Mutating a nanobody against Mini-ribonuclease 3

The target is Mini-ribonuclease 3 from Eubacteriales: MNCEELNLTLSCNEAKQLNPLVLAYIGDAAYEIFVRTYLLNKNINLNAHKLHVKGIKYVNAHAQSEYMKRLMDKISEEEIGIFKRGRNAKSPTVPKNANVTEYRMATGFETLLGYLHISGQKERLKEIFEFIIGEGEV

The starting nanobody, numbered sequentially along its chain, is: DVQLQESGGGLVQAGGSLRLSCAASGSFSSFEFVGWWRQAPGKEREFVARIDNGGPTRLADSVKGRFTISIDSAENTLALQMNRLKPEDTAVYYCFAFSDDMYWGQGTQVTVSS

Folding the sequences together gives this model.
């Protein structure tokens, strides 16, 4: 394996053919990296534990669901379609005691981010991340 | 296909109140969430208030304590009670509903004069 295999970028059509839960899998990681980097920049002297605790407020299912609900007027018809595929995907496991509605919204949110990531839409991801920063903690 | 129609907009002096209503062709109780967004001249549309299925409400920080959102199940209307209005509340207010699809109303103008 070489480093080029770590930089997979698909066309939009190819990315749309992936299972939405696979896109959510990628989107979870992409969002986590953004949140961790943002929080480190804001809090350069905090240890990893304190950074992790702050990060939970952004990455938990409740927060992702809230950000997605506030994004509804800022995403294209194509992006809405991708989000809905993730939200409506049948998950093999839903965590016990999870709010099912929030979990589905969060999965749709991550599916959208994963789609944008794997299709190389870096400027679009930046726009969405900047919106989330502007909304602050939910 | 759901149709949303806003009413109750108008001109009001600062400090005054208005009540917006949104009628839907389908039951509001069938949506995952419903709410109000607004767009001031030259600005992006922004969130105002939301009711999630099961009853929790969310309000934008700029309207907390002044606005109240509710559903009248008997009349099947979504309402936004706006008190202590400020000139910065001047905007077109849009009714929104989400289930498997997104539905927007055409908007109603609210103008708050100083």
């Amino acid at each position: 394996m070489n480093c080029e295999e770590l930089n997979l970028t698909l066309s939009c059509n190819e990315a749309k053919q992936l299972n939405p839960l696979v896109l959510a899998y990628i989107g979870d990681a992409a969002y986590e990296i953004f949140v961790r980097t943002y929080l480190l920049n804001k809090n350069i002297n905090l240890n990893a534990h304190k950074l992790h605790v702050k990060g939970i407020k952004y990455v938990n299912a409740h927060a992702q669901s809230e950000y997605m609900k506030r994004l509804m007027d800022k995403i294209s018809e194509e992006e809405i379609g991708i989000f809905k595929r993730g939200r409506n995907a049948k998950s093999p496991t839903v965590p016990k005691n999870a709010n099912v509605t929030e979990y589905r919204m969060a999965t749709g949110f991550e599916t959208l981010l994963g789609y944008l990531h794997i299709s190389g839409q870096k400027e679009r991801l930046k726009e969405i991340f900047e919106f989330i920063i502007g909304e602050g903690e939910v | 296909d759901v149709q949303l129609q806003e009413s109750g907009g108008g001109l009001v002096q600062a400090g005054g109140s208005l009540r917006l209503s949104c009628a839907a062709s389908g039951s509001f109780s069938s949506f995952e969430f419903v709410g109000w967004w607004r767009q001031a001249p030259g600005k992006e549309r922004e969130f105002v208030a939301r009711i999630d299925n099961g009853g929790p409400t969310r309000l934008a920080d700029s309207v907390k304590g002044r606005f109240t959102i509710s559903i009248d199940s008997a009349e099947n209307t979504l309402a936004l009670q706006m008190n202590r209005l400020k000139p910065e509340d001047t905007a077109v207010y849009y009714c929104f509903a989400f289930s498997d699809d997104m539905y927007w109303g055409q908007g109603t103008q609210v103008t708050v004069s100083s």

Nothing here was measured, and both the structures and the effects on binding are computed predictions.

The first mutant of the nanobody is Gly54→Arg + Met102→Arg. Gly54, in CDR2, has no consistent contact, while Met102, in CDR3, rests on target Met72 and Ile80. Should the pair be adopted, the target is predicted to be held far more tightly, so this becomes the incumbent. Arg54 also finds no lasting partner. Arg102, however, lies along target Ile75 and Ile80, hydrogen-bonds to the backbone of Met72 and Ile75, and forms a salt bridge with Glu77. It is the likelier contributor, since its aliphatic stem suits the hydrophobic patch and its charged tip suits the polar rim.

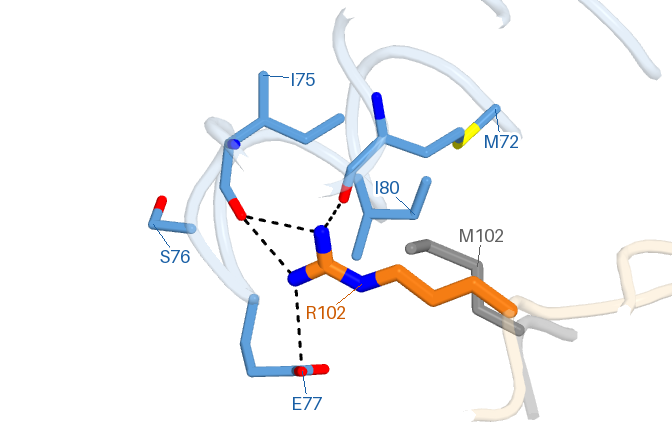
Met102→Arg beside target Met72, Ile75, Glu77 and Ile80, with the old side chain gray, the new one orange and target residues blue. These views use one predicted model apiece and draw its polar contacts as dashes; the text counts only contacts that most of the models share.

Next is Asp101→Ser, at a CDR3 aspartate that pairs with target Lys84. The predicted affinity exceeds that of the incumbent, and the serine is carried forward. Ser101 has no steady contact itself, but binder Phe47, Arg58 and Phe98 gain packing on target Arg70, Glu66 and Ile80 respectively, while binder Glu32 leaves target Thr101 and Met105. Perhaps the salt bridge was worth little, and giving it up lets the nanobody settle better.

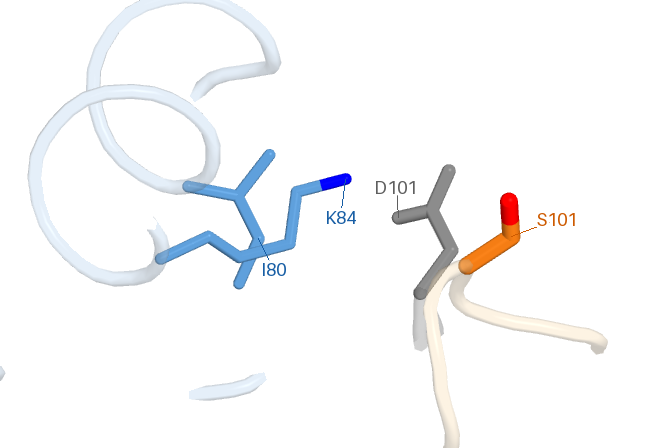
Asp101→Ser with target Ile80 and Lys84.

Ser99→Trp + Asp100→Ser changes a serine that grazes target Arg87 and an aspartate that pairs with the same arginine and makes a backbone hydrogen bond to target Lys84. With both applied, binding is expected to weaken. Trp99 finds nothing to rest on, and Ser100 keeps the backbone bond without the salt bridge. The missing charge is a plausible cause, though the two mutations cannot be separated.

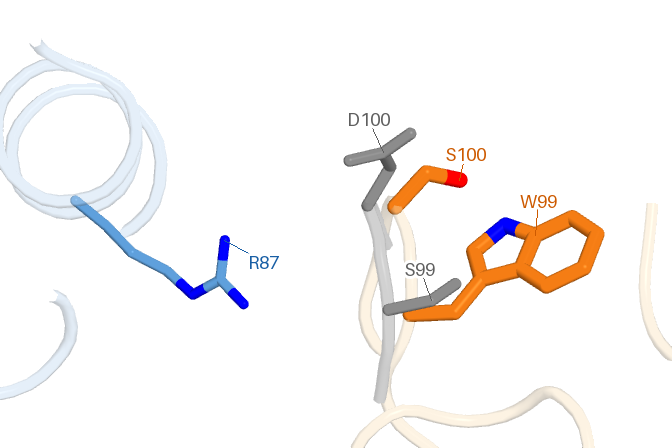
Ser99→Trp + Asp100→Ser near target Arg87.

Phe98→Tyr + Asp100→Gly replaces that aspartate again, along with a CDR3 ring that lies against target Met72, Ile80, Phe83 and Arg87. As a result, computed affinity is lost. Tyr98 retains only Met72, and Gly100 only the backbone bond to target Lys84. A hydroxyl may be unwelcome in this largely apolar site, and the lost charge or a looser loop could add to the cost.

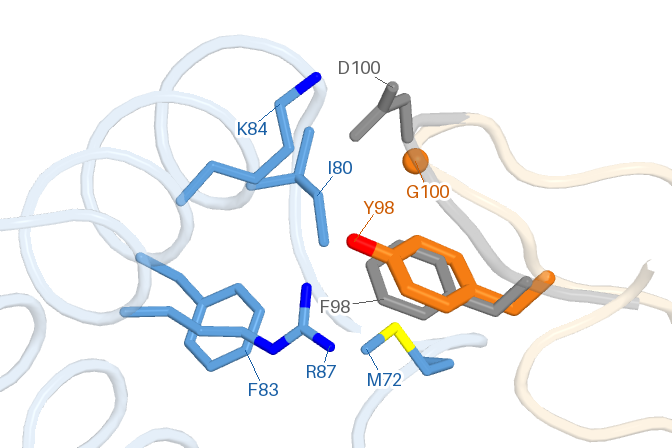
Phe98→Tyr + Asp100→Gly with target Met72, Ile80, Phe83, Lys84 and Arg87.

In Ser99→Ala + Arg102→Tyr, the serine at the edge of target Arg87 changes together with the arginine that grips target Glu77 and the nearby backbone. Relative to the incumbent, the mutant is predicted to strongly disfavor complex formation. No reliable binding geometry emerges, so there are no new contacts to read. Tyrosine cannot form the salt bridge, which may be part of the reason.

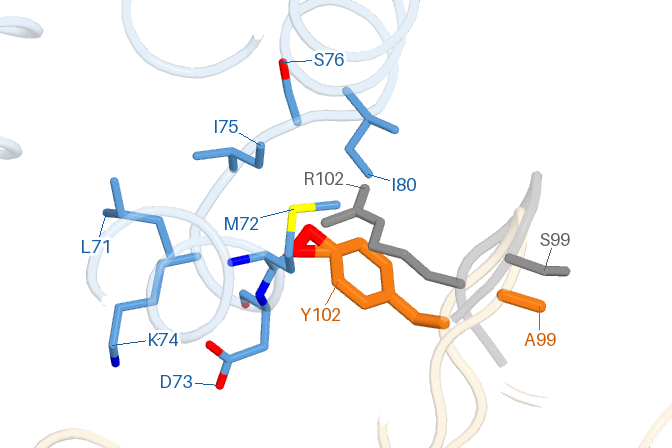
Ser99→Ala + Arg102→Tyr with target Leu71 through Ser76 and Ile80.

Phe98→Ile alters only the ring that touches target Met72, Ile80, Phe83 and Arg87. Should it be adopted, the target is expected to be held far more weakly. The nanobody can no longer be placed with confidence, and here a single mutation is responsible. Hydrophobicity alone seems insufficient, probably because a short, branched side chain cannot cover the surface that a flat ring does.

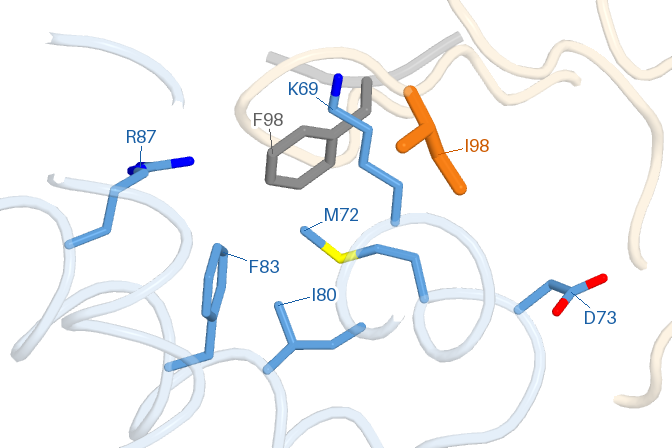
Phe98→Ile among target Met72, Ile80, Phe83 and Arg87.

Phe98→Ile + Arg102→Asn changes both of the CDR3 side chains that share target Met72 and Ile80. The modelled affinity trails the incumbent's by a wide margin, and the arrangement of the complex is uncertain. Asparagine is short and neutral and probably cannot stand in for arginine, but Ile98 already produces a large loss by itself.

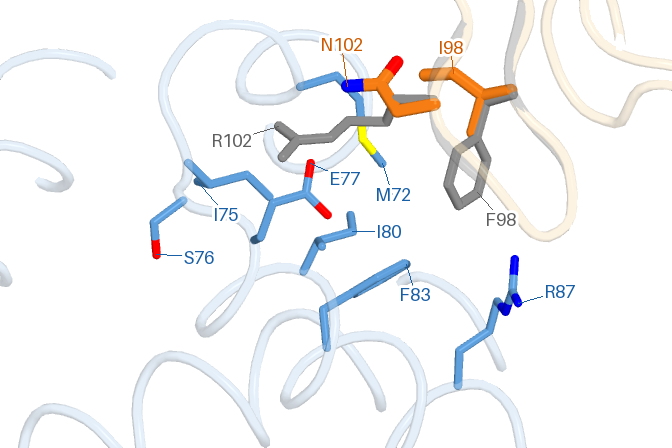
Phe98→Ile + Arg102→Asn, overlaid on the incumbent's pose, with target Met72, Glu77, Ile80 and Phe83.

Phe96→Pro + Arg102→Lys swaps a ring resting on target Met72 and offers target Glu77 a different positive partner. When these are applied, the predicted interaction weakens sharply. No dependable pose is found. Proline removes the ring and may distort the strand leading into CDR3, while lysine lacks arginine's broad array of hydrogen-bond donors. Either could matter.

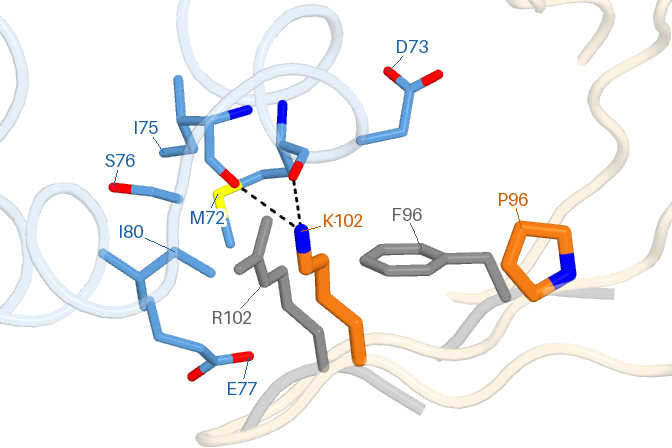
Phe96→Pro + Arg102→Lys with target Met72, Asp73, Glu77 and Ile80.

Ser99→Gly + Asp100→Leu + Arg102→Ile rewrites the part of CDR3 that faces target Arg87, Lys84 and Glu77. A great deal of predicted affinity is lost as a result. The contacts cannot be trusted, but neither aliphatic replacement can form a salt bridge, so I suspect the loop no longer matches the charges opposite it.

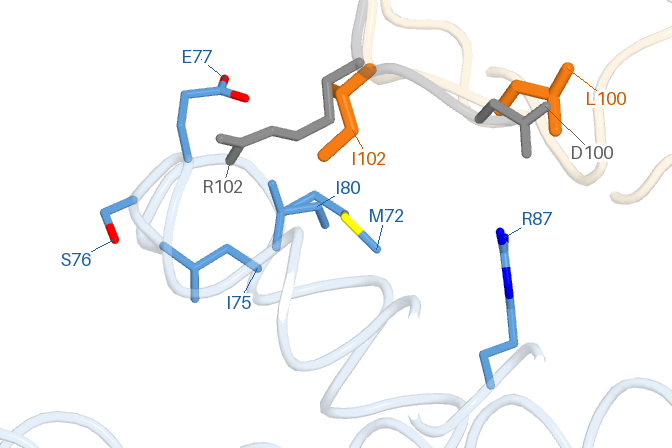
Asp100→Leu + Arg102→Ile, superposed on the incumbent's pose, with target Met72, Glu77, Ile80 and Arg87.

Arg58→Asn + Ser99→Pro involves a CDR2 arginine that leans on target Glu66 and pairs with its charge, plus the serine near target Arg87. Compared with the incumbent, the mutant seems in the model to disfavor complex formation. Asn58 hydrogen-bonds to target Glu66 and Arg70, and Pro99 has no stable contact. Binder Arg102 gains a bond to the backbone of target Ser76, but binder Phe98 comes off target Ile80 and Phe83. Proline may therefore be bending the loop and displacing the neighboring ring.

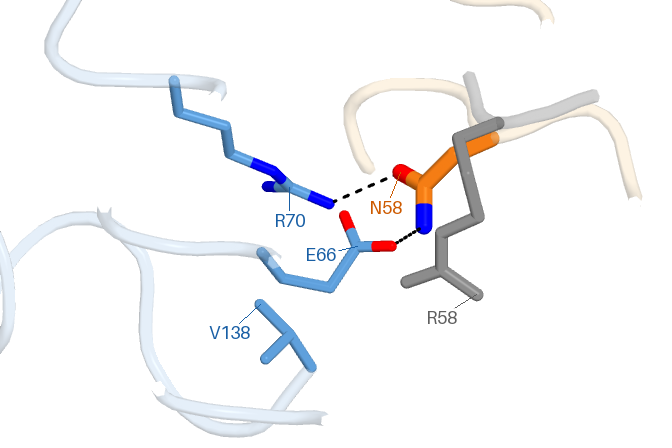
Arg58→Asn with target Glu66, Arg70 and Val138.

Phe96→Trp + Arg102→Met enlarges a ring on target Met72 and restores methionine in place of target Glu77's partner. If these are adopted, the computed hold on the target is far weaker. There is no convincing bound structure to inspect. Methionine gives up arginine's polar interactions, and tryptophan may be too bulky for its place.

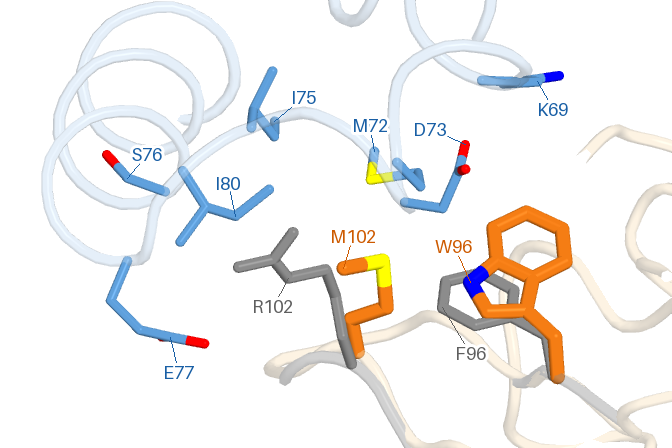
Phe96→Trp + Arg102→Met, laid over the incumbent's pose, with target Lys69, Met72, Glu77 and Ile80.

Ser99→Asn changes only the residue that brushes target Arg87. Its predicted affinity about equals that of the incumbent, which stays in place. Asn99 makes no persistent contact, consistent with a side chain that has little to do at the interface.

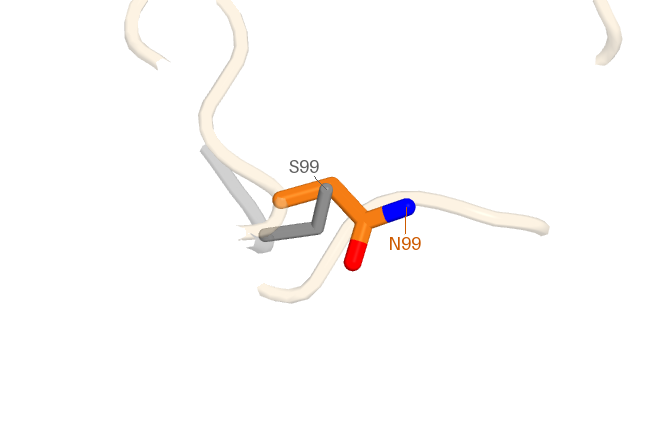
Ser99→Asn, with no target residue near enough to be drawn.

Phe33→His + Asp52→Arg alters a CDR1 ring lying on target Lys69 and Met72, and a CDR2 aspartate that pairs with Lys69 while sitting near target Glu66. Once they are applied, binding is expected to weaken greatly. The binding mode is unresolved. Arginine would put a positive charge by the target's lysine, and histidine offers a smaller, more polar ring, so both are suspects.

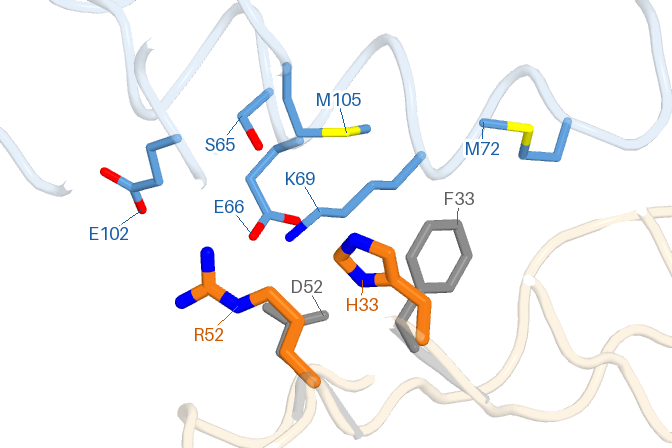
Phe33→His + Asp52→Arg, overlaid on the incumbent's pose, with target Glu66, Lys69, Met72 and Met105.

In Arg50→Tyr + Phe98→Val, the CDR2 arginine being replaced pairs with target Glu66 and lies on Lys69, close to the like charges of that lysine and Arg70. Binder Phe98 covers the patch around target Met72. The computed result is a large loss of affinity, with no well-defined complex. Valine probably shares isoleucine's shortcomings at position 98, which leaves the effect of Tyr50 unknown.

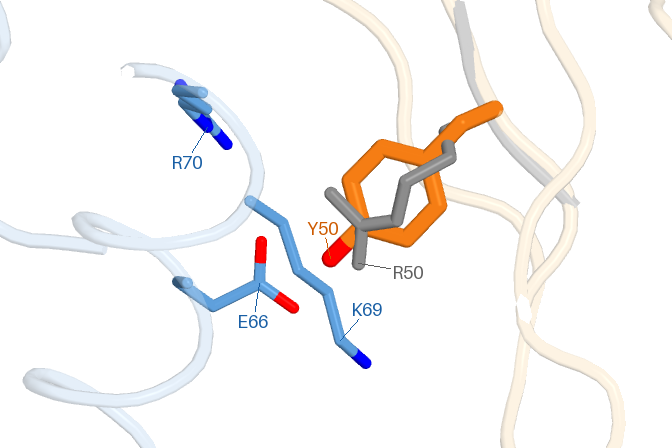
Arg50→Tyr, superposed on the incumbent's pose, with target Glu66, Lys69 and Arg70.

Glu32→Asp + Phe33→Leu + Arg102→Lys changes the CDR1 partner of target Arg87, the ring on target Lys69 and Met72, and the partner of target Glu77. Against the incumbent, complex formation is predicted to be strongly disfavored. Asp32 and Leu33 keep their predecessors' partners. Lys102 touches target Met72, Asp73 and Ile80 and bonds to the Ile75 backbone, but loses Glu77 and the Met72 backbone bond. Among other shifts, binder Ser101 picks up target Glu77 and binder Arg45 releases target Lys74. Positive charge alone apparently does not reproduce arginine's fit, although the shorter CDR1 residues may also cost something.

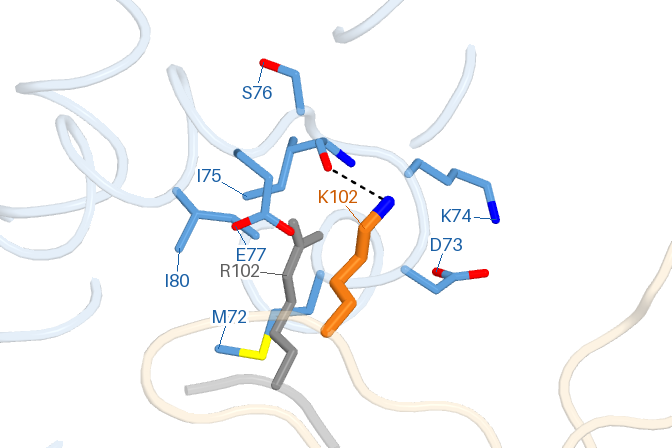
Arg102→Lys with target Met72, Asp73, Ile75, Glu77 and Ile80.

Arg102→Met by itself reverts the residue that engages target Met72, Ile75, Glu77 and Ile80. Were it adopted, the target is predicted to be held more weakly. Methionine still rests on Met72 and Ile80, but the backbone hydrogen bonds, the Ile75 packing and the salt bridge are gone. This isolates a benefit of arginine and suggests that it comes largely from the polar tip.

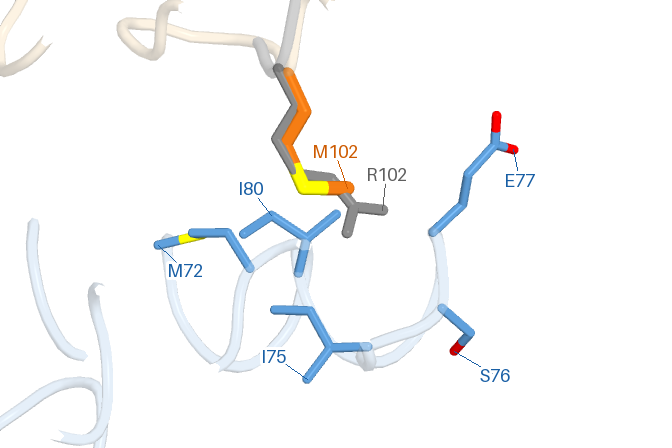
Arg102→Met with target Met72, Ile75, Glu77 and Ile80.

Asn53→Ser + Arg58→Gly + Ser99→Asn combines a CDR2 position with no regular contact, an arginine paired with target Glu66, and the serine beside target Arg87. The modelled affinity exceeds the incumbent's, and all three mutations are kept. Ser53 stays unengaged, Gly58 only skims target Glu66 and Arg70, and Asn99 makes a backbone hydrogen bond to Arg87. Binder Glu32 and Trp37 gain packing on target Met105 and Arg70 respectively, and binder Arg50 no longer sits close to Arg70's charge. Since Asn99 alone changed little, removing a bulky cation near the target's Arg70 may be what helps, but no single mutation can be credited.

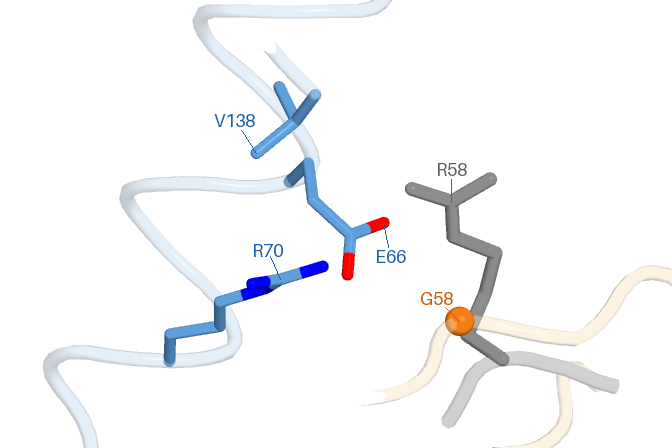
Arg58→Gly with target Glu66, Arg70 and Val138.

Phe33→Leu + Phe96→Leu + Asp100→Glu replaces two rings on target Met72 and lengthens the acid paired with target Arg87. With these applied, computed binding weakens greatly. Leu33 keeps its partners, but Leu96 hardly reaches Met72, and Glu100 turns its salt bridge to target Lys84. Despite some new contacts elsewhere, binder Asn99 loses its bond to Arg87 and binder Arg102 its packing on Met72. Poorer cover of that methionine and the redirected acid are both reasonable explanations.

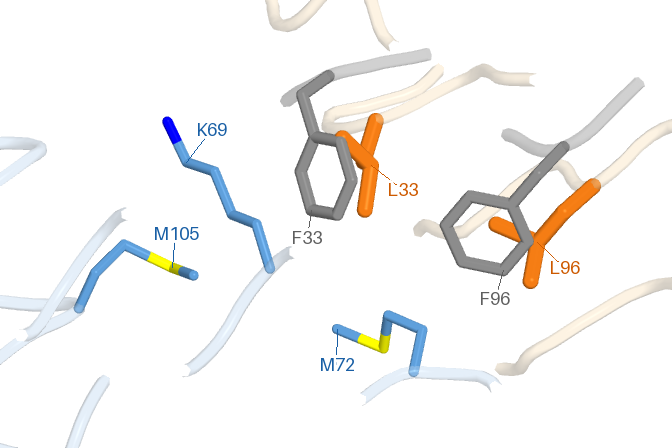
Phe33→Leu + Phe96→Leu with target Lys69, Met72 and Met105.

The best design overall carries Asn53→Ser + Gly54→Arg + Arg58→Gly + Ser99→Asn + Asp101→Ser + Met102→Arg. It is predicted to bind far better than the starting nanobody, through a confidently modelled interface.

Its sequence is: DVQLQESGGGLVQAGGSLRLSCAASGSFSSFEFVGWWRQAPGKEREFVARIDSRGPTGLADSVKGRFTISIDSAENTLALQMNRLKPEDTAVYYCFAFNDSRYWGQGTQVTVSS

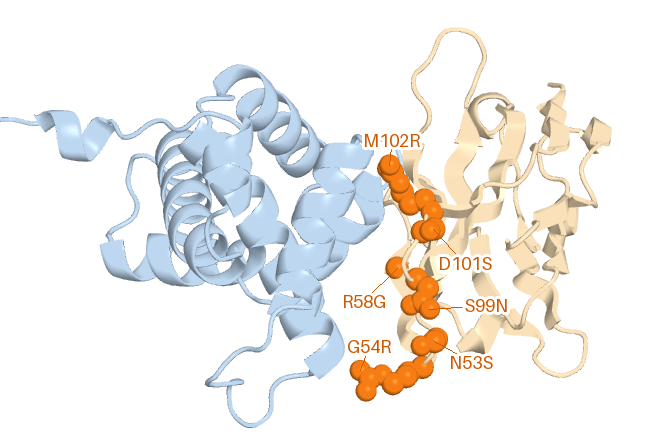
The whole final complex, with the target pale blue, the nanobody pale orange and side chains that differ from the start as orange spheres.

The predictions favor a binder that covers target Met72, Ile80 and Phe83 with aromatic rings and matches the charges around them. The clearest preferences are binder Phe98, which spans that patch, and binder Arg102, which combines packing with bonds to the target's loop backbone and Glu77. Binder Phe33 and Phe96 also cover Met72, while binder Glu32 and Asp100 pair with target Arg87, binder Asp52 with target Lys69, and binder Arg50 with target Glu66. These look worth keeping, though they were only ever changed in combinations. The nanobody's framework residues Trp37, Arg45, Phe47 and Trp104 meet target Arg70, Asp73 and Lys74, and were never varied.

Not every salt bridge is needed, since the favored design has small neutral residues at binder positions 58 and 101, and position 99 accepts serine or asparagine. The predictions argue most directly against isoleucine at 98 and methionine at 102. With less certainty, they also discourage other substitutes at those positions, even lysine at 102, as well as proline in CDR3, replacing the phenylalanines at 33 and 96, and removing or reversing the charge of the acids that face target Lys69 and Arg87.